# Mutations in a nanobody modelled against a Leptospira ABM domain

A tryptophan, set in a helix beside a glutamine, is the largest residue of the site examined here. It belongs to an ABM domain-containing protein from Leptospira, and the binder was a 115-residue nanobody. All structures and outcomes were computed, so each change in binding is a prediction and not a measurement.

Target: MISATFLFKQFASDPVFESLDQSIENFVTNHPEYLGRDQWSNQEKGILAVVYYFKSEKGLEALKDFSDHKTAKLNHAQWYEGYQVIISQVIKSYGNGKLEHVTNRKL

Starting nanobody: QVQLVESGGALVQPGGSLRLSCAASGFTFDKGVLRWYRQAPGKEREWVAGMIVVLNFTSYEDSVKGRFTISRDDARNTVYLQMNSLKPEDTAVYYCNVRVGRDYWGQGTQVTVSS

This is the structural model for those sequences.
């Protein structure tokens, strides 16, 4: 199981940006490798985190193909102050069973 | 020196069409976010439509989807809102907004949909 974490720092919420995020989410969530996602925010720092989970690196290839075209155009838009992408392998996931998560499902 | 000037607001019958224009001067919006807002009497200003120029990505508020279209003419430095199948609830002052580093607002243009 692979995770892709996208961190964004932006000044304020914008309906157009929210619509773009939904369009990207729809594309990703229809991919056969997709398992689930998380979304977190730190409103004081204006940081949004979106985490996608995939069965394998094949899911990353689909996300890369989509993002390469969009990333080139976004570089000219100055939409956000900064961004970071983190690719990780899920080694272990556990809890007390009171917080359901895609990483605790049997595949 | 930066100005946005809306035009095209009018009185129109239900089911009619209008095209709003927003002429920009003092800057270009080739990297900007283009937005239309509206404010009906006694209501808060609400977002209607937007475009991320570098992506050619458009987005619409649910009640106007399929009826309204945002577009641009780069040669004239102008943003448009094509409004079709107009309803009485579309009656409002329509505002152009352009974000290029900061937000710029027009003065508004009145649209009235009434029999």

Numbering runs sequentially along each chain, without an antibody scheme. In the starting model, the nanobody's V33, R35, W47, I52 and F57 gathered around the target's V16, while its V54 and L55 lay against the helical stretch from target K70 to A77. Each mutant was made from the running best and compared with it.

## G50→L and L55→N

With the CDR2 mutations G50→L and L55→N, predicted affinity fell. G50 had only grazed target V16, whereas L55 had rested against target L20, K70, K73 and L74. The mutant could not be placed reliably on the target, so crowding at position 50 could not be distinguished from an effect of the polar asparagine.

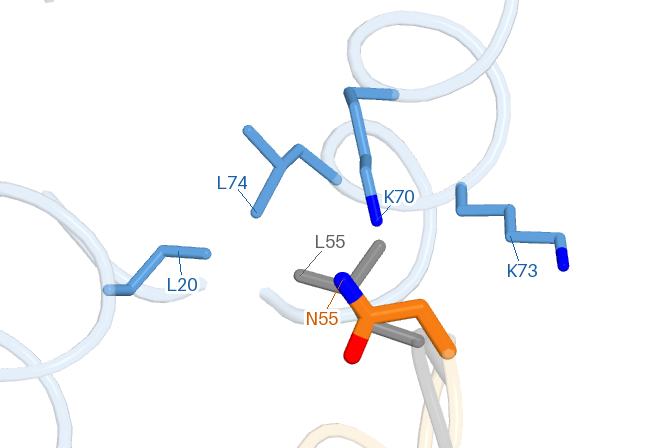
L55→N laid onto the earlier pose near target L20, K70, K73 and L74, with the old side chain gray, the new one orange and target residues blue. The close-ups each come from a single predicted structure, whose polar contacts are dashed; the text goes by what most predictions agree on, which may be fewer bonds.

## V33→W and F57→N

Pairing V33→W in CDR1 with F57→N in CDR2 was disfavored by the calculation. V33 had sat against target V16 and W79, and F57 had covered target V16, S19, L20 and S23. No dependable pose emerged. Tryptophan may have been too bulky, or asparagine too small and polar to replace the ring.

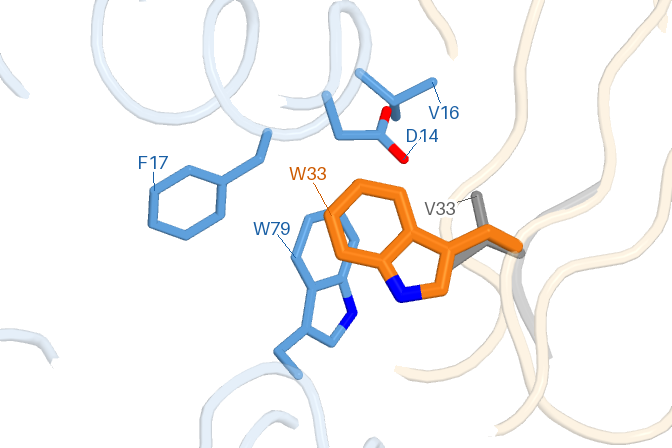
V33→W laid onto the earlier pose near target V16, F17 and W79.

## S59→N and R99→S

The mutant carrying S59→N in CDR2 and R99→S in CDR3 was less likely to bind, by the model. S59 had just reached target S19, and R99 had brushed target F11 and D14. Such marginal contacts did not explain why the pose became uncertain.

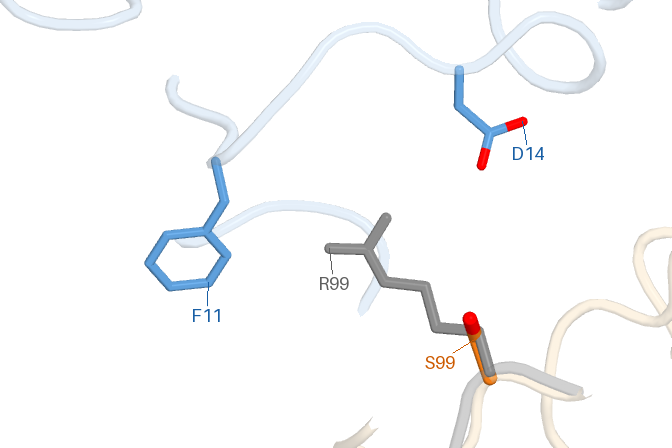
R99→S laid onto the earlier pose near target F11 and D14.

## I52→V and L55→K

Together, I52→V and L55→K in CDR2 were predicted to diminish binding. I52 had leaned on target V16 and L20, and the new geometry was unresolved. Lysine would bring positive charge near target K70 and K73, a possible cost that could not be separated from the shortening at position 52.

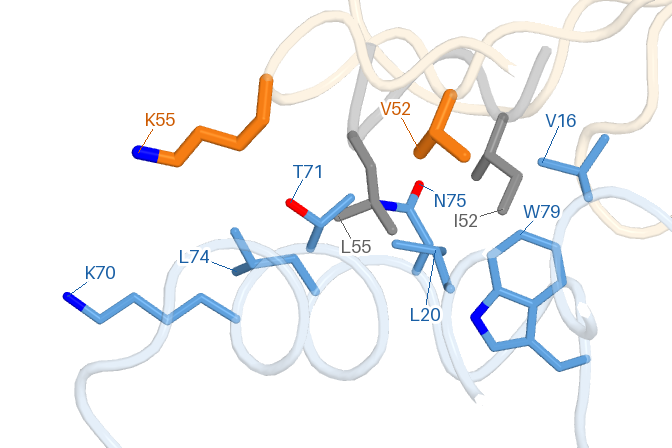
I52→V and L55→K with target V16, L20, K70 and L74.

## G50→Q and R99→F

Predicted affinity dropped with G50→Q and R99→F. Both original residues had lain at the limit of contact, G50 with target V16 and R99 with target F11 and D14. Again no trustworthy pose was found. Glutamine may have lacked room, or the charge near D14 may have been missed.

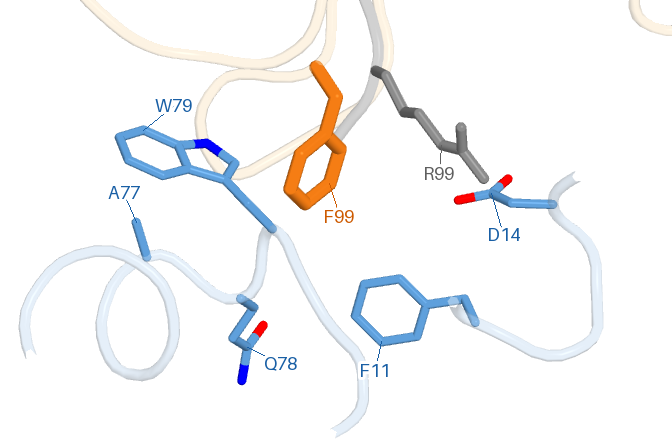
R99→F with target F11, D14, Q78 and W79.

## R35→N and S59→T

The calculation disfavored R35→N in CDR1 combined with S59→T. R35 had formed a salt bridge with target D14 and lain against V16, while S59 had only skimmed target S19. The mutant had no reliable placement. Short, polar asparagine may have covered this patch poorly, although threonine's part was untested.

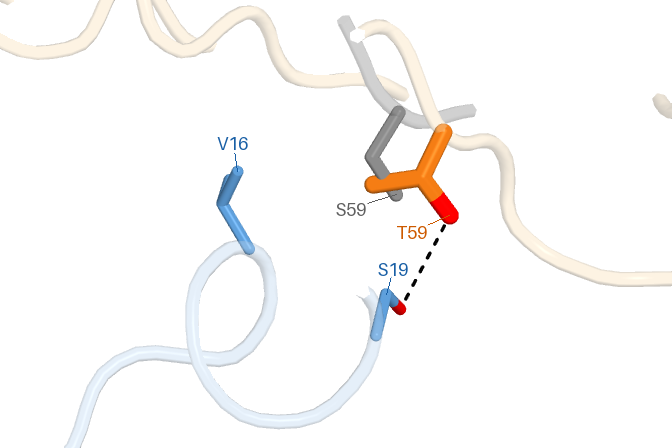
S59→T with target V16 and S19.

## L55→G

On its own, L55→G was predicted to boost binding greatly. Leucine's contacts with target L20, K70, K73 and L74 disappeared, and glycine merely grazed target T71. Its neighbors resettled: V33 gained target F17, I52 gained target T71, and V54 exchanged target K73 and A77 for L74, while F57 lost target V16.

Despite its contacts, leucine had probably held CDR2 away from a better fit against the helix. Glycine may also have permitted a backbone turn that other residues adopt less easily. This mutant became the running best.

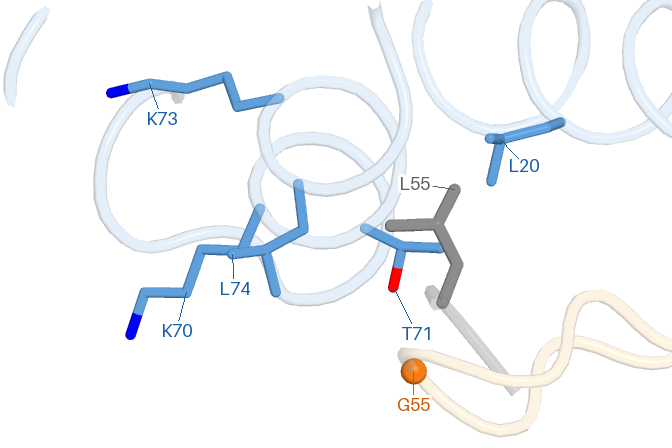
L55→G with target L20, K70, T71, K73 and L74.

## G55→R

With G55→R, predicted affinity fell sharply. The light contact with target T71 gave way to an uncertain pose. This supported the inference that the position needed glycine's smallness or flexibility, and repulsion from target K70 and K73 may have added to the cost.

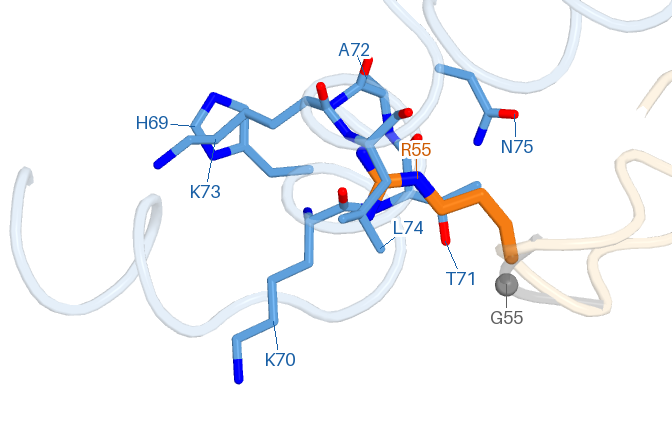
G55→R laid onto the earlier pose near target K70, T71, K73 and L74.

## V100→K

The CDR3 mutation V100→K left predicted binding essentially unchanged. Neither residue touched the target consistently, so the added charge presumably remained outside the interface. The mutation was not kept.

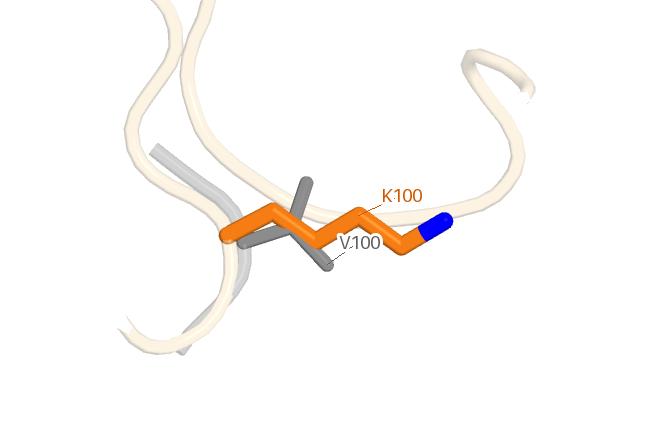
V100→K, with no target residue close enough to be drawn.

## V54→A and R99→K

The calculation was indifferent to V54→A in CDR2 with R99→K. Like valine, alanine lay against target L74 and made a backbone hydrogen bond to target N75, a bond that needs no particular side chain. R99 formed a salt bridge with target D14 in the running best, whereas lysine only brushed target Q78. Neither mutation was retained.

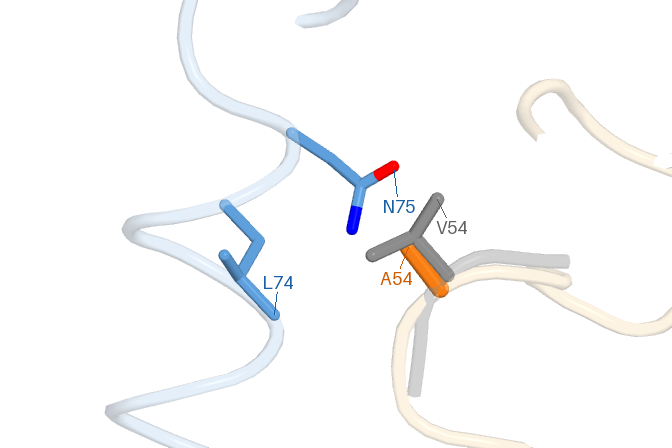
V54→A with target L74 and N75.

## G32→S and S59→N

Predicted affinity held level with G32→S in CDR1 and S59→N. Serine lost glycine's faint contact with target Q78, while asparagine settled more firmly on target S19. F57 regained target V16 as V33 and R35 lost it. These shifts may have cancelled out, and the running best stood.

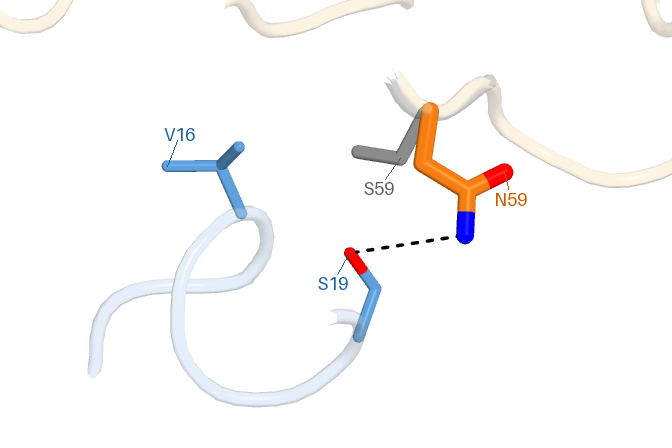
S59→N with target V16 and S19.

## G32→S and G50→E

Combining G32→S with G50→E made the nanobody far less likely to bind, by the model. The glycines had lightly touched target Q78 and V16, respectively, and the mutant had no credible pose. Because G32→S had been tolerated in the previous mutant, glutamate was the likelier cause. It would push a charge toward hydrophobic V16, near the like-charged target D14.

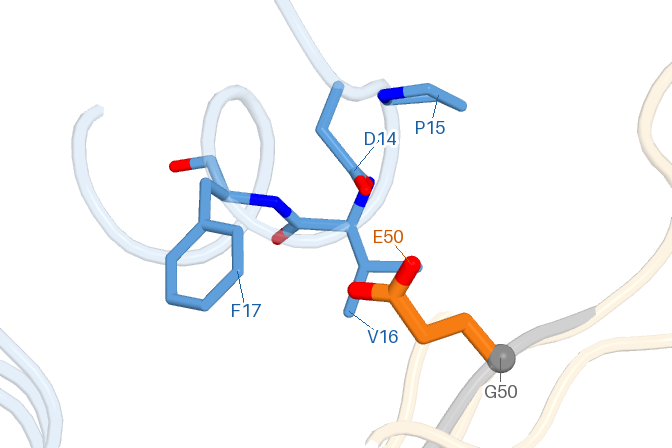
G50→E laid onto the earlier pose near target D14, P15, V16 and F17.

## K31→D and R99→K

K31→D in CDR1 with R99→K made no appreciable difference to predicted binding. Position 31 skimmed target Q78 with either charge, suggesting a peripheral role. K99 again gave up the salt bridge to target D14 for slight contact with Q78, so that bridge appeared dispensable. The pair was set aside.

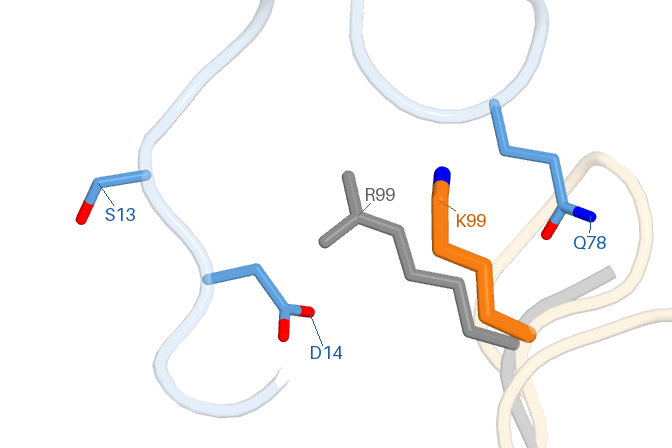
R99→K with target S13, D14 and Q78.

## R35→F and I52→V

Predicted affinity rose with R35→F and I52→V. Phenylalanine lost arginine's salt bridge but lay against both target D14 and V16. Valine kept target T71 and N75 while releasing V16, F17 and L20. Elsewhere, F57 recovered target V16, and V33 lost target F17.

A broad nonpolar ring may suit V16 better than a charged or short polar side chain, and valine may have eased the fit against the helix. Neither mutation was tested alone, and both entered the running best.

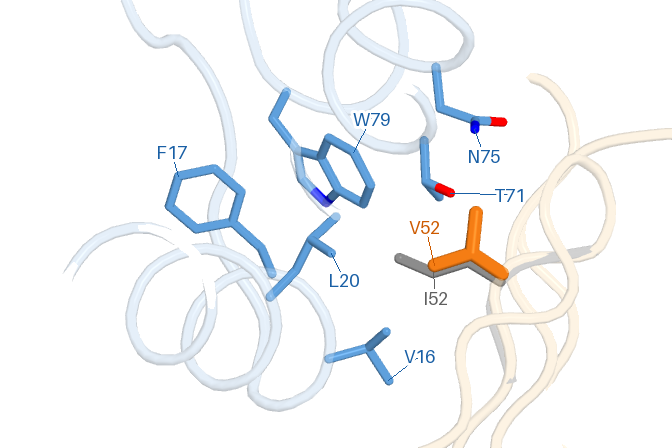
I52→V with target V16, F17, L20, T71 and N75.

## F29→S and R99→K

The calculation favored F29→S in CDR1 together with R99→K. Position 29 made no lasting target contact before or after. R99 had lain against target D14 and formed a salt bridge with it, whereas K99 made a backbone hydrogen bond to target Q78.

R99→K had appeared earlier in mutants with no predicted gain, so it could not simply take the credit. Serine may have altered the shape of CDR1, or the preceding mutations may have enabled the new bond. Both mutations were carried forward.

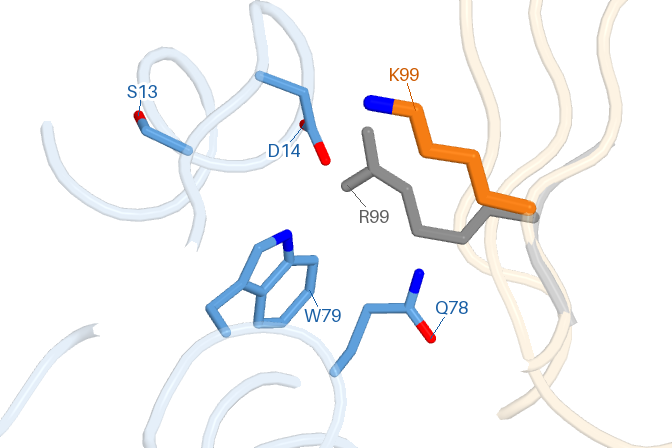
R99→K with target S13, D14, Q78 and W79.

## M51→D and V54→L

The CDR2 pair M51→D and V54→L was predicted to diminish binding. Position 51 still grazed target V16. Leucine preserved the backbone hydrogen bond to target N75 but lost L74, and V52 lost target W79. Leucine may have fitted less well than valine or alanine, or aspartate may have disturbed a position that usually faces the nanobody's core.

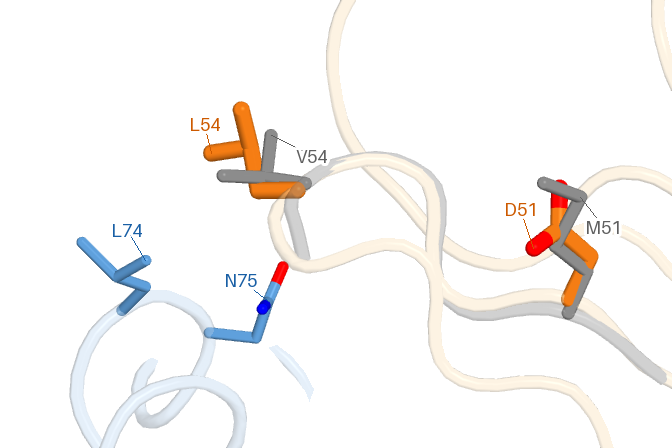
V54→L and M51→D with target L74 and N75.

## V33→I and F57→V

With V33→I and F57→V, predicted affinity fell steeply. V33 had nestled against target V16, Q78 and W79, and F57 had spanned target V16, S19, L20 and D68. The mutant's placement was unreliable. As in the earlier mutant at these positions, 33 grew while 57 lost its ring. Both replacements were hydrophobic this time, which suggested that shape mattered at one or both.

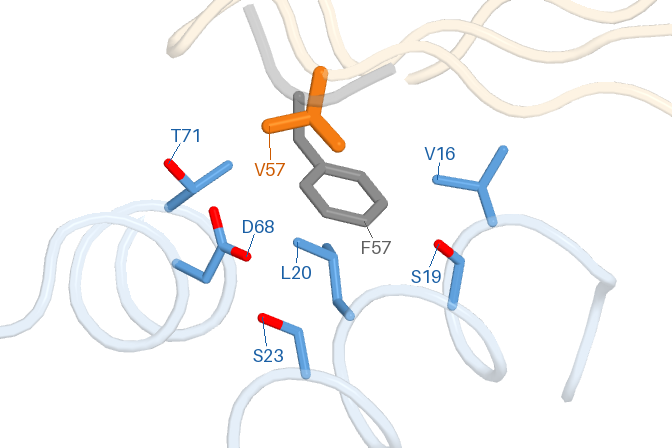
F57→V with target V16, S19, L20 and D68.

## L34→G

The CDR1 mutation L34→G was strongly disfavored by the calculation. Leucine had scarcely touched target V16, and glycine made no steady contact. V52 lost target W79, while S59 gained a hydrogen bond to target S19. These small shifts hardly accounted for the outcome. Position 34 normally points into the nanobody's core, so glycine may have undermined the support for V33 and F35.

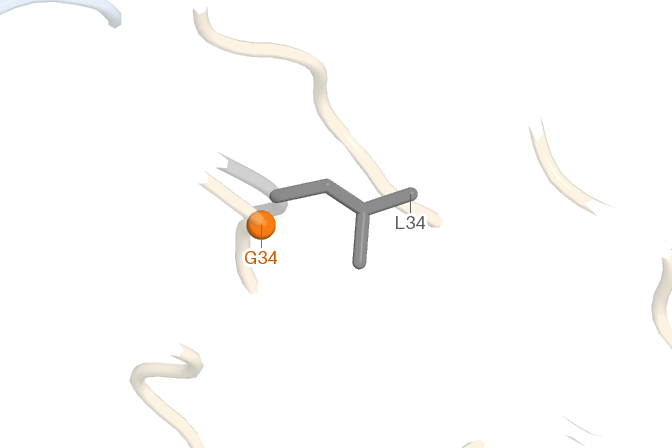
L34→G, with no target residue close enough to be drawn.

## G55→N and S59→W

The mutant with G55→N and S59→W was much less likely to bind, by the model. G55 had lightly met target T71, and S59 target V16 and S19. No convincing pose remained. The result fitted a preference for glycine at 55, but the bulky tryptophan could also have crowded the interface.

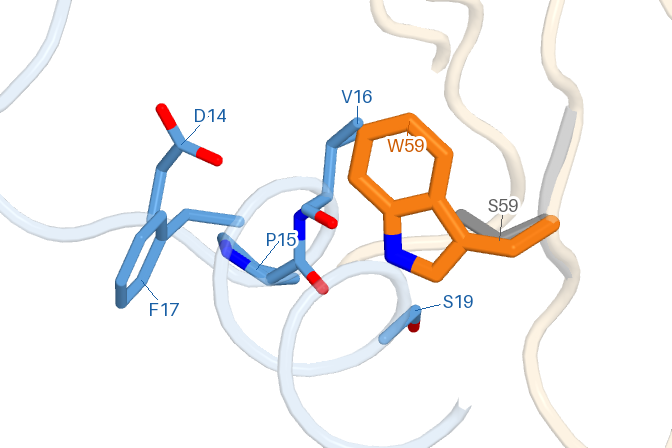
S59→W laid onto the earlier pose near target P15, V16 and S19.

## The resulting design and the target's preferences

The best design overall carried F29→S, R35→F, I52→V, L55→G and R99→K. By the model it was far more likely to bind than the starting nanobody, and its interface was predicted with confidence.

Final nanobody: QVQLVESGGALVQPGGSLRLSCAASGFTSDKGVLFWYRQAPGKEREWVAGMVVVGNFTSYEDSVKGRFTISRDDARNTVYLQMNSLKPEDTAVYYCNVKVGRDYWGQGTQVTVSS

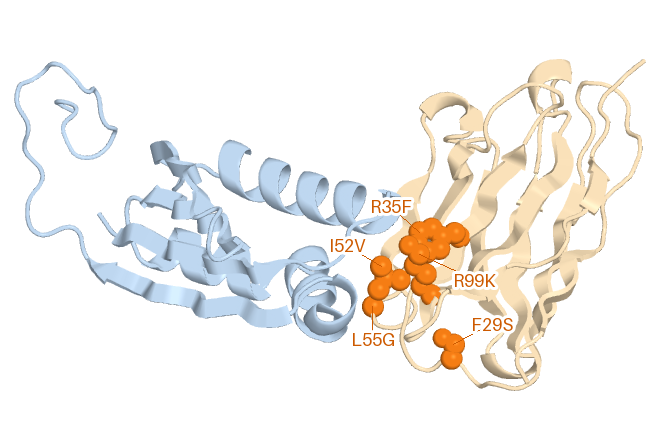
The final complex, with the target pale blue, the nanobody pale orange and side chains that differ from the start as orange spheres.

The predictions favored a nonpolar surround for target V16, supplied by the nanobody's V33, F35, framework W47 and F57. The ring of F57 also reached target S19, L20 and D68. Along the helix from target T71 to W79, they favored compact residues: valine at 52 against T71, N75 and W79, valine or alanine at 54 against L74, and above all glycine at 55. Backbone hydrogen bonds from V54 to target N75 and K99 to target Q78 completed the interface, while salt bridges to target D14 appeared unnecessary.

The predictions argued against a side chain at 55 and against removing the leucine at 34. On the weaker evidence of paired mutations, they also favored keeping glycine at 50, avoiding aspartate at 51 and added bulk at 33 or 54, and preserving the aromatic ring at 57.